# Antibody Fv replacements against a Mesonia 3-hydroxyacyl-[acyl-carrier-protein] dehydratase

Target sequence: MLLHQFTSLISEQKETNSLTSVLKINANHEIFEGHFPGQPVTPGVVLIQLFKEEAERFYSKSFKIEQTNQAKFLAVVNPQENNEIELQSVFLEKEDQIQLTGKALQKNNVVLKLKLILKPL

Starting Fv, numbered sequentially along each chain: VH: QVHLVQSGSELKKPGASVKVSCKASGYTYKREIYKWVRQAPGQGLEWMGWIESDKGETAYAQGFTGRFVFSLDTSVDTAFLEISSLKTEDTGIYYCATSFVEVTEDDDFEFKYKNVWGRGTLVTVSS VL: QSVLTQPPSASGTPGQSVNISCSGSSSNIGSSFVYWYQQLPGTAPKLLIYRNSYRASGVPDRFSGSKSDTSASLAISGLRSEDEADYYCATYDRSIGTMLFGGGTKLTVL

A model of the two together, with the target as the first chain:
């Protein structure tokens, strides 16, 4: 995965079945080169990958995304306009998989809602 | 609904040990985080730390890294706080608490934050 | 030292508003979520506000939380006699690696 140094963790709060994190996006990350001249836009697949990485931090395990459900991209994430993003993740454990229900927010506005099915690697 | 049921009051002499229990009942999660908080008589709340029931991971606040031990019996959904070599300064109420999030089943995914406390266990250390 | 500073007491009359402050630093309030708890006499604490400004389930909308820079505030409008309690702020402190409680504020409703 080419998300190395894409974000840095500003704060986090773990609860029994949830993780809320505030991340700072590196607006100068190489993933923005060549896609959007002068106006970097965070790709939706990158936002989905951030949620998988939240689960990996929460469980201290590697996962693969088995399925992405109910994804709604409600606003564009331009890190030059706002480089902080809040990820709210709620986990439900079923047999050999994790269901993640997620919301991403900027300035208290929801920019992405989704559900993921994750399996351990 | 989740409830945390704590063991009853304890009266101990200095140098003894005590073990406070915190049993989760009602709807419980496979991974529970049990948080511990102390309140000395007439004083404020002190964060002690936590233990989680999946891997047994613990975190202790500064000042609670010696005589204070968190443990679990996951077969009965119970967390324990053990205090060894009791001192009179250990007198206080010991609370356990947990937080979790419920998600509505509609298309809005409303997140409902829940915070549950036990009633507290009074530990009195007196010669 | 890392501390969350609250006034030791506050007061108001029924129907008025009161604000309870919580002062910290960049290593705690400045970078972490703030929580507020109410403790009625002889009872366990009860969560009022989580993640700076969200009300916990069942908490009336006359309770509100906010934060700015390294300070947080709990506002209680329309004071009632049953609001007489101790109030605590809490947050994670990155410099010591743990949660902190403020010293508490005893609210008296006159």
């Amino acid at each position: 995965m080419l998300l190395h140094q894409f974000t840095s963790l500003i704060s986090e709060q773990k609860e029994t079945n949830s993780l809320t994190s505030v991340l700072k996006i590196n607006a100068n990350h190489e993933i923005f080169e060549g896609h959007f001249p002068g106006q970097p836009v965070t790709p939706g697949v990158v936002l989905i990958q951030l949620f998988k990485e939240e689960a990996e931090r929460f469980y201290s395990k590697s996962f693969k995304i088995e399925q992405t459900n109910q994804a709604k991209f409600l606003a564009v994430v331009n890190p030059q306009e706002n480089n902080e993003i809040e990820l709210q993740s709620v986990f439900l454990e079923k047999e050999d998989q994790i269901q993640l229900t997620g919301k991403a927010l900027q300035k208290n506005n929801v920019v992405l809602k989704l559900k993921l099915i994750l399996k351990p690697l | 609904q989740v409830h945390l049921v704590q063991s009853g009051s304890e009266l101990k002499k200095p140098g003894a040990s005590v073990k406070v229990s915190c049993k989760a009942s009602g709807y419980t999660y496979k991974r529970e985080i049990y948080k511990w908080v102390r309140q000395a008589p007439g004083q404020g709340l002190e964060w002690m730390g936590w233990i989680e029931s999946d891997k047994g991971e613990t975190a202790y606040a500064q000042g609670f890294t010696g005589r204070f031990v968190f443990s679990l019996d996951t077969s009965v959904d119970t967390a324990f706080l053990e205090i060894s070599s009791l001192k009179t300064e250990d007198t206080g109420i010991y609370y356990c608490a947990t937080s979790f999030v419920e998600v509505t089943e509609d298309d809005d995914f409303e997140f409902k934050y829940k915070n549950v406390w036990g009633r507290g266990t009074l530990v009195t250390v007196s010669s | 030292q890392s501390v969350l500073t609250q006034p030791p007491s506050a007061s108001g009359t029924p129907g008025q508003s009161v604000n309870i402050s919580c002062s910290g630093s960049s290593s705690n309030i400045g970078s972490s979520f703030v929580y507020w708890y109410q403790q009625l006499p002889g009872t366990a604490p009860k969560l009022l506000i989580y993640r700076n400004s969200y009300r916990a389930s069942g908490v009336p909308d006359r309770f509100s939380g906010s934060k700015s820079d390294t300070s947080a505030s709990l506002a209680i409008s329309g004071l009632r006699s049953e609001d007489e309690a101790d109030y605590y702020c809490a947050t994670y402190d990155r410099s010591i690696g743990t949660m902190l409680f403020g010293g508490g504020t005893k609210l008296t409703v006159l």

All structures, and all gains, losses and neutral effects described here, were computed rather than measured.

## Trial 1: VH T98F and E110Y

Together, VH T98F and E110Y were predicted to destabilize the complex severely and were discarded. In CDR-H3, Thr98 had hydrogen-bonded to target Thr16, which Phe98 only grazed. Position 110 remained marginal to target Lys103. Removing the threonine hydroxyl may have been costly, although the replacements were not separated.

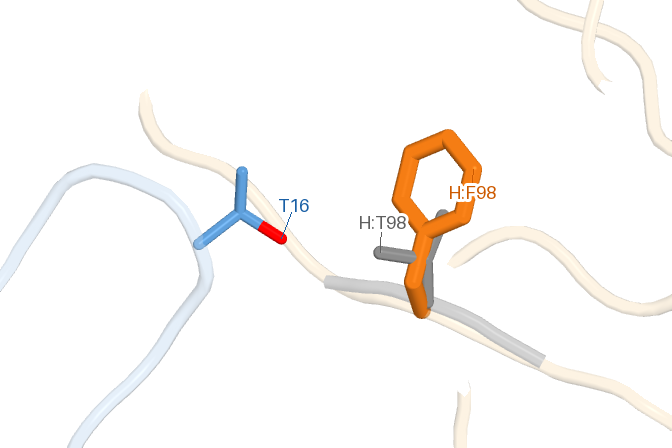
VH T98F beside target Thr16, with the old side chain gray, the new one orange and the target blue. Only one of the repeated predictions is pictured each time, with dashes for its possible hydrogen bonds; the description keeps to bonds found in a majority of the models.

## Trial 2: VH Y113F

VH Y113F was predicted to be tolerated, without improving on the parent sequence, which was kept. Phe113 preserved the CDR-H3 packing against target Glu15 but lost the tyrosine's hydrogen bond, suggesting that the hydroxyl was dispensable.

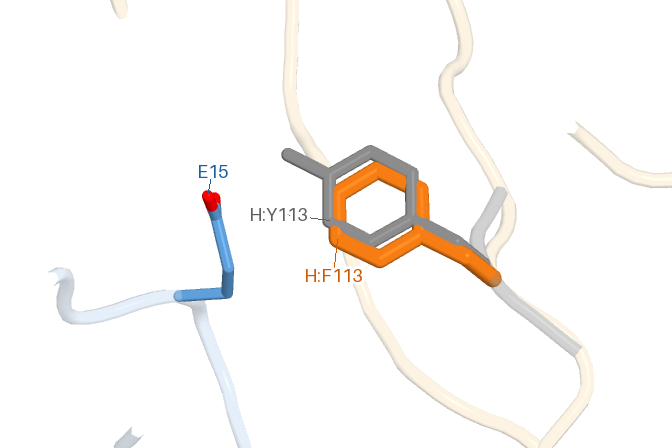
VH Y113F beside target Glu15.

## Trial 3: VH E110R and Y113H

Combining VH E110R with Y113H gave a predicted loss and was not pursued. His113 scarcely reached target Glu15, while Arg110, like the glutamate before it, only brushed target Lys103. The VH Asp107 backbone gained a hydrogen bond to target Lys113. Lost ring packing or added positive charge near the lysines could explain the decline.

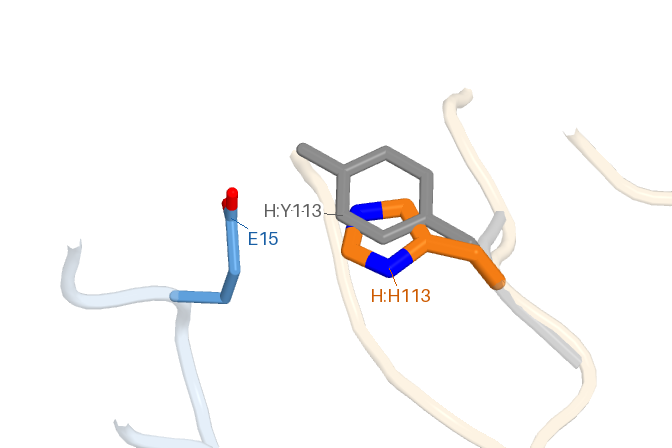
VH Y113H beside target Glu15.

## Trial 4: VL F33M and R51W

The pair VL F33M and R51W came out ahead in the prediction and entered the parent sequence. In CDR-L1, Phe33 had rested on target Gln13, Thr20 and Val22, whereas Met33 lay against Glu86. In CDR-L2, Trp51 packed against target Gln88, giving up the arginine's hydrogen bond to Thr20 and salt bridge to Glu86.

Elsewhere, VH Asp108 paired with target Lys113, and VH Phe109 shifted from target Leu114 toward Gly102 and Lys103. A flexible methionine beside a broad indole may have let the Fv seat better.

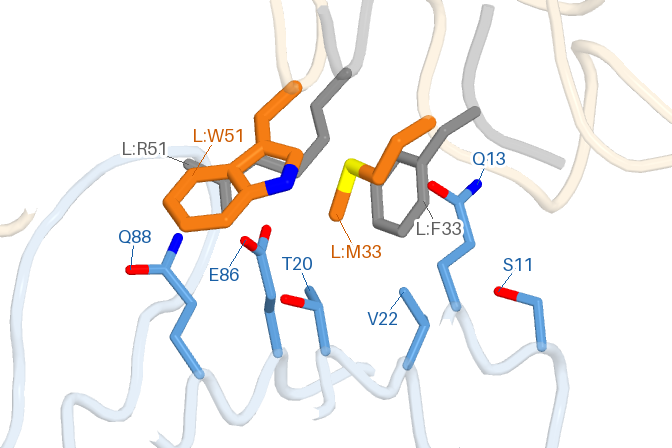
VL F33M and R51W among target Gln13, Thr20, Val22, Glu86 and Gln88.

## Trial 5: VL I96T

VL I96T was predicted to be advantageous and was carried forward. Neither residue at this CDR-L3 position made a persistent target contact, so any effect was presumably indirect. New hydrogen bonds joined VH Ser99 to target Glu15 and the backbones of VL Ser31 and target Glu12. VL Met33 gained packing on target Thr20, while CDR-H1 lost some of its own.

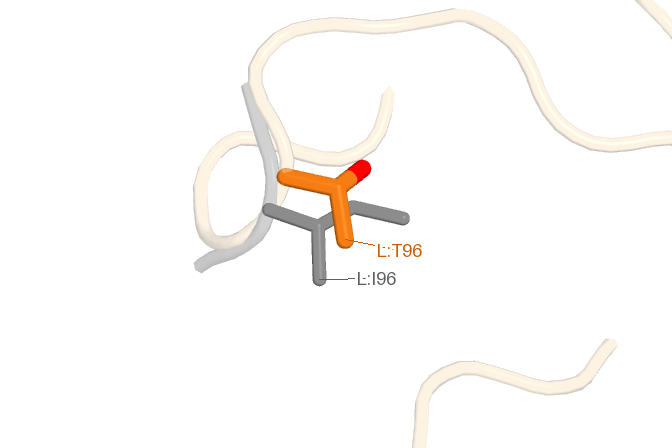
VL I96T, with the earlier binder superposed on the new pose and no target residue near enough to draw.

## Trial 6: VH Y29G and V101G

With VH Y29G and V101G, the design fell far behind in the prediction and was dropped. Tyr29 in CDR-H1 had only skimmed target Asn17, but Val101 in CDR-H3 had covered target Ser18 and Val90 and hydrogen-bonded to Asn17 through its backbone. The variant could not be placed reliably, leaving its contacts unknown. Glycine may have removed packing and loosened the loops.

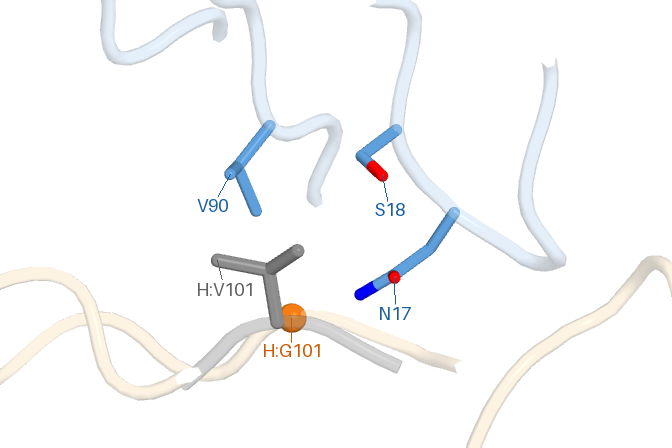
VH V101G near target Asn17, Ser18 and Val90.

## Trial 7: VH R31L

VH R31L was predicted to be highly damaging, so Arg31 stayed. This CDR-H1 arginine had formed a salt bridge with target Glu93, whereas leucine made only glancing contact with target Thr16. A long, positively charged side chain apparently suited the position better.

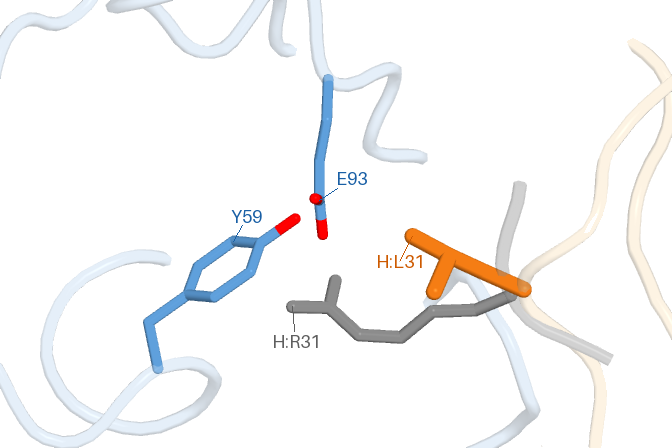
VH R31L with target Tyr59 and Glu93.

## Trial 8: VH Y27Q

VH Y27Q came out level with the parent sequence in the prediction and was not adopted. Tyr27 in CDR-H1 had lightly touched target Thr16, and Gln27 had no lasting contact, consistent with a peripheral role. VL Trp51 gained packing against target Glu15.

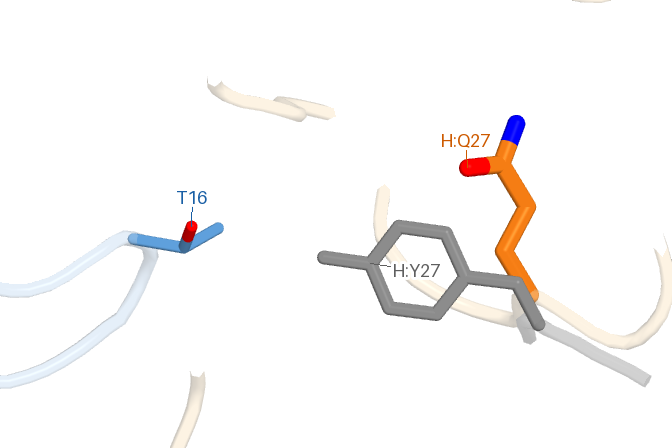
VH Y27Q near target Thr16.

## Trial 9: VH F109D and VL M33T

A large predicted loss followed VH F109D with VL M33T, and neither was retained. Phe109 in CDR-H3 had spread across target Thr101, Gly102, Lys103, Lys113 and Lys115. Asp109 formed a salt bridge with Lys115 but packed only against Thr101. Thr33 withdrew from the methionine's site on target Glu12, Gln13, Thr20 and Ser21, and VH Glu110 lost salt bridges to target Lys103 and Lys113. The new charge pair apparently could not offset these losses.

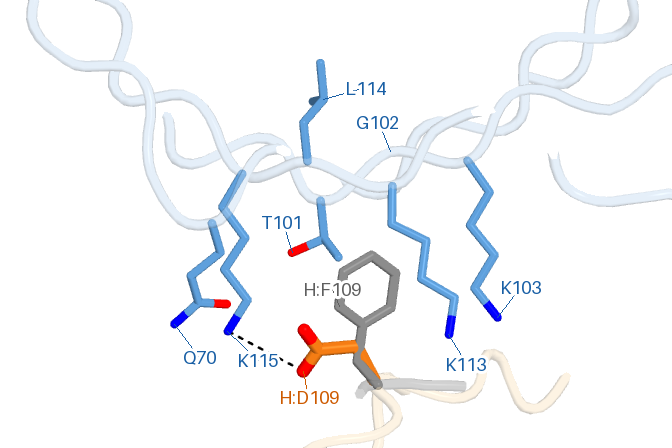
VH F109D among target Thr101, Gly102, Lys103, Lys113 and Lys115.

## Trial 10: VH S99G and VL Y54L

The variant carrying VH S99G and VL Y54L was far inferior by the score and was set aside. Gly99 in CDR-H3 still bonded to target Thr16 through its backbone but lacked the hydroxyl that had engaged Glu15. In CDR-L2, Tyr54 had hydrogen-bonded to target Glu86 and Gln88, while Leu54 made no sustained contact. Losing either hydroxyl could have contributed, as could reduced CDR-L1 contact.

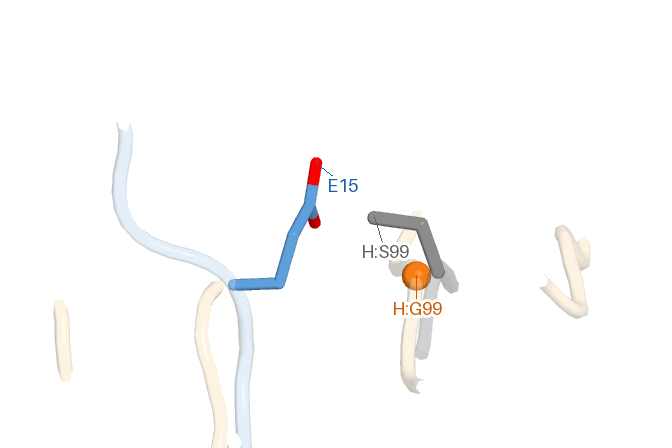
VH S99G beside target Glu15.

## Trial 11: VL M33F and W51R

Restoring the starting residues through VL M33F and W51R was predicted to destabilize the complex markedly, and the parent sequence stood. Phe33 reached target Val22 but left Glu12 and Ser21. Arg51 recovered the salt bridge to target Glu86 but lacked the tryptophan's packing on Gln13 and hydrogen bond to Glu15. The VH Ser99 bond to target Glu15 and the VH Glu110 salt bridges also disappeared, suggesting that the VL pair influenced how CDR-H3 sat.

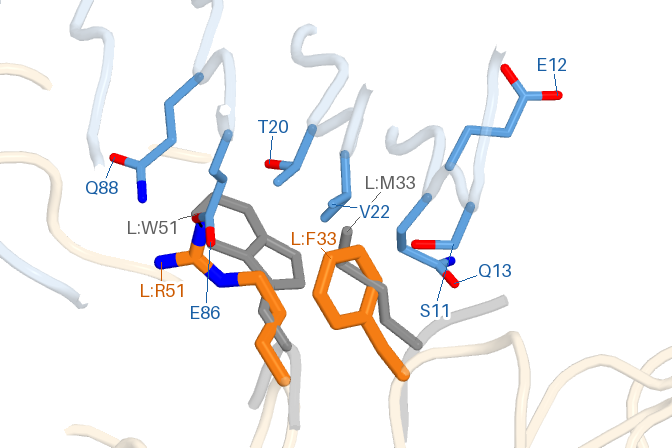
VL M33F and W51R among target Glu12, Gln13, Thr20, Val22, Glu86 and Gln88.

## Trial 12: VH S99L and D107P

VH S99L with D107P was predicted to be very damaging and was rejected. Leu99 packed against target Glu15 instead of hydrogen-bonding to it, and VH Tyr113 lost hold of that glutamate. Pro107, like Asp107, hardly met target Gln70. Leucine may have crowded a polar site, or proline may have distorted CDR-H3.

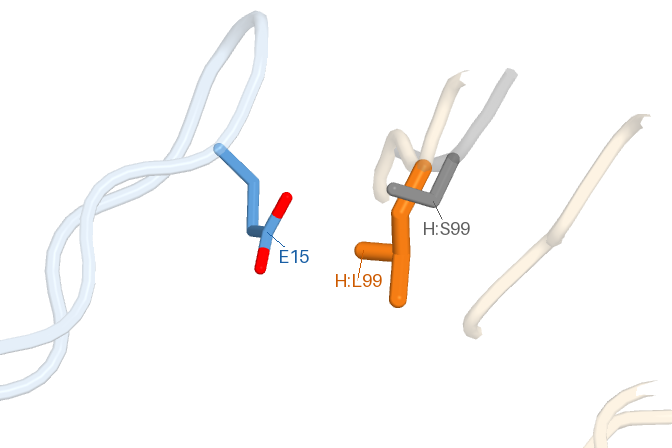
VH S99L beside target Glu15.

## Trial 13: VH Y29F and VL A56M

VH Y29F and VL A56M were jointly predicted to stabilize the complex and joined the parent sequence. Phe29 settled against target Thr16 and Asn17, where the tyrosine had only skimmed Asn17. Position 56 in CDR-L2 made no persistent contact with either side chain. VH Ser99 gained backbone hydrogen bonding to target Thr16, and VL Trp51 packed against target Glu15. Closer ring packing was a plausible cause, but a contribution from Met56 could not be excluded.

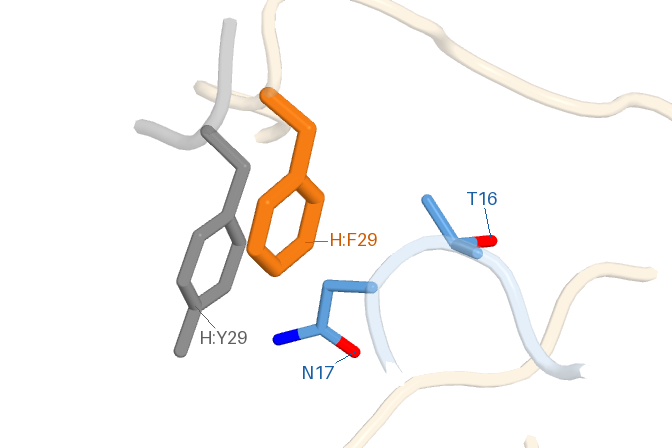
VH Y29F beside target Thr16 and Asn17.

## Trial 14: VL G30S and S31D

VL G30S and S31D had a neutral predicted effect, leaving the parent sequence in place. In CDR-L1, position 30 stayed at the fringe of target Ile10 and Ser11. Asp31 kept the serine's backbone hydrogen bond to target Glu12, an interaction that probably depended little on the side chain.

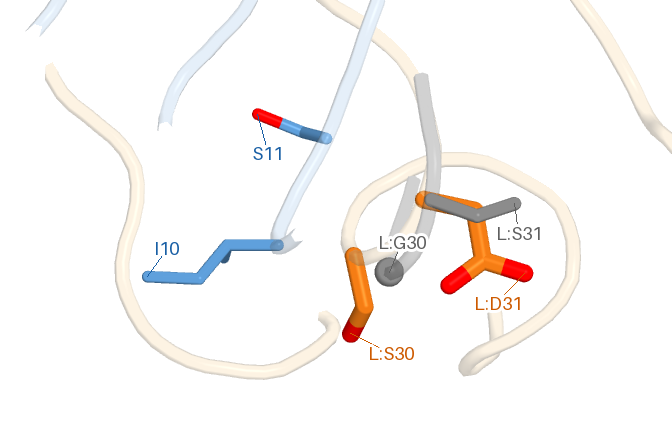
VL G30S and S31D near target Ile10 and Ser11.

## Trial 15: VL M33F and W51R

Applied to the updated parent sequence, VL M33F and W51R came out far behind in the prediction and were discarded. Phe33 exchanged target Ser21 for Val22. Arg51 hydrogen-bonded to target Thr20 but gave up the tryptophan's contacts with Gln13, Glu15 and Gln88. VH Ser99 again lost its bond to target Glu15, supporting the inference that the two chains engaged this region cooperatively.

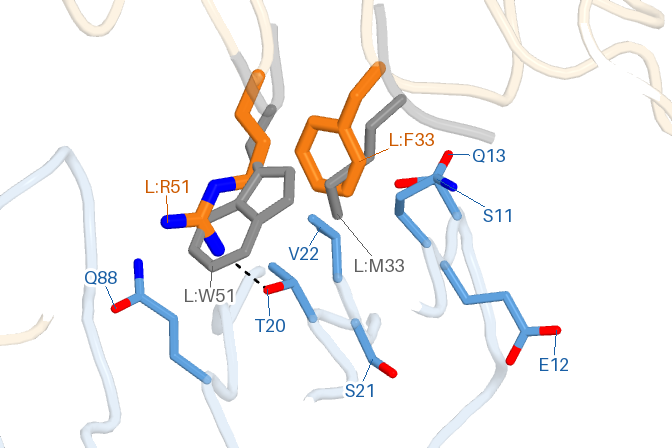
VL M33F and W51R among target Glu12, Gln13, Thr20, Ser21, Val22 and Gln88.

## Final design and target preferences

The best design carried VH Y29F and VL F33M, R51W, A56M and I96T. It was far superior to the starting Fv by the score, with a confidently modelled interface.

Final sequence: VH: QVHLVQSGSELKKPGASVKVSCKASGYTFKREIYKWVRQAPGQGLEWMGWIESDKGETAYAQGFTGRFVFSLDTSVDTAFLEISSLKTEDTGIYYCATSFVEVTEDDDFEFKYKNVWGRGTLVTVSS VL: QSVLTQPPSASGTPGQSVNISCSGSSSNIGSSMVYWYQQLPGTAPKLLIYWNSYRMSGVPDRFSGSKSDTSASLAISGLRSEDEADYYCATYDRSTGTMLFGGGTKLTVL

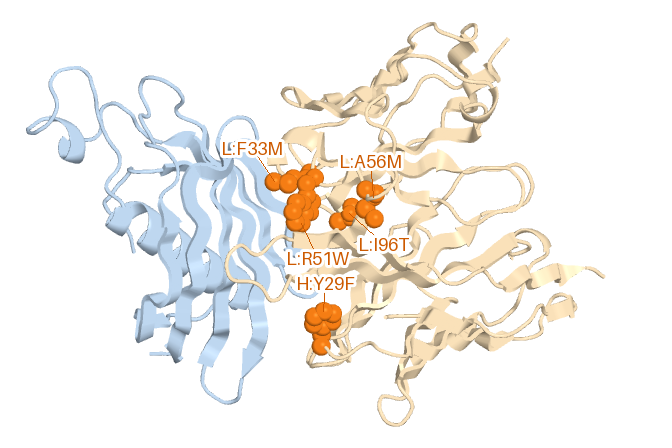
The final complex, with the target pale blue, the Fv pale orange and the replaced side chains as orange spheres.

The predictions favored broad packing across the target's strands. VH Phe109 and Phe111 covered target Thr101 to Lys103, with acidic VH Asp108 and Glu110 meeting the nearby lysines, and VH Val101 and Val103 lay on target Val90. VL Met33 and Trp51 were preferred as a pair over target Gln13 and Thr20.

Around target Glu15 to Asn17, the favored designs had small hydroxyl side chains at VH 98 and 99, phenylalanine at VH 29, and tyrosine or phenylalanine at VH 113. They also retained VH Arg31, hydrogen-bonding VL Tyr54 at target Glu86 and Gln88, and VL Thr96 away from the interface.

The predictions argued against leucine at VH 31 and against restoring VL Phe33 with Arg51. They also disfavored shrinking the packing residues or removing the hydroxyls at VH 98, VH 99 and VL 54, although that evidence came only from paired replacements.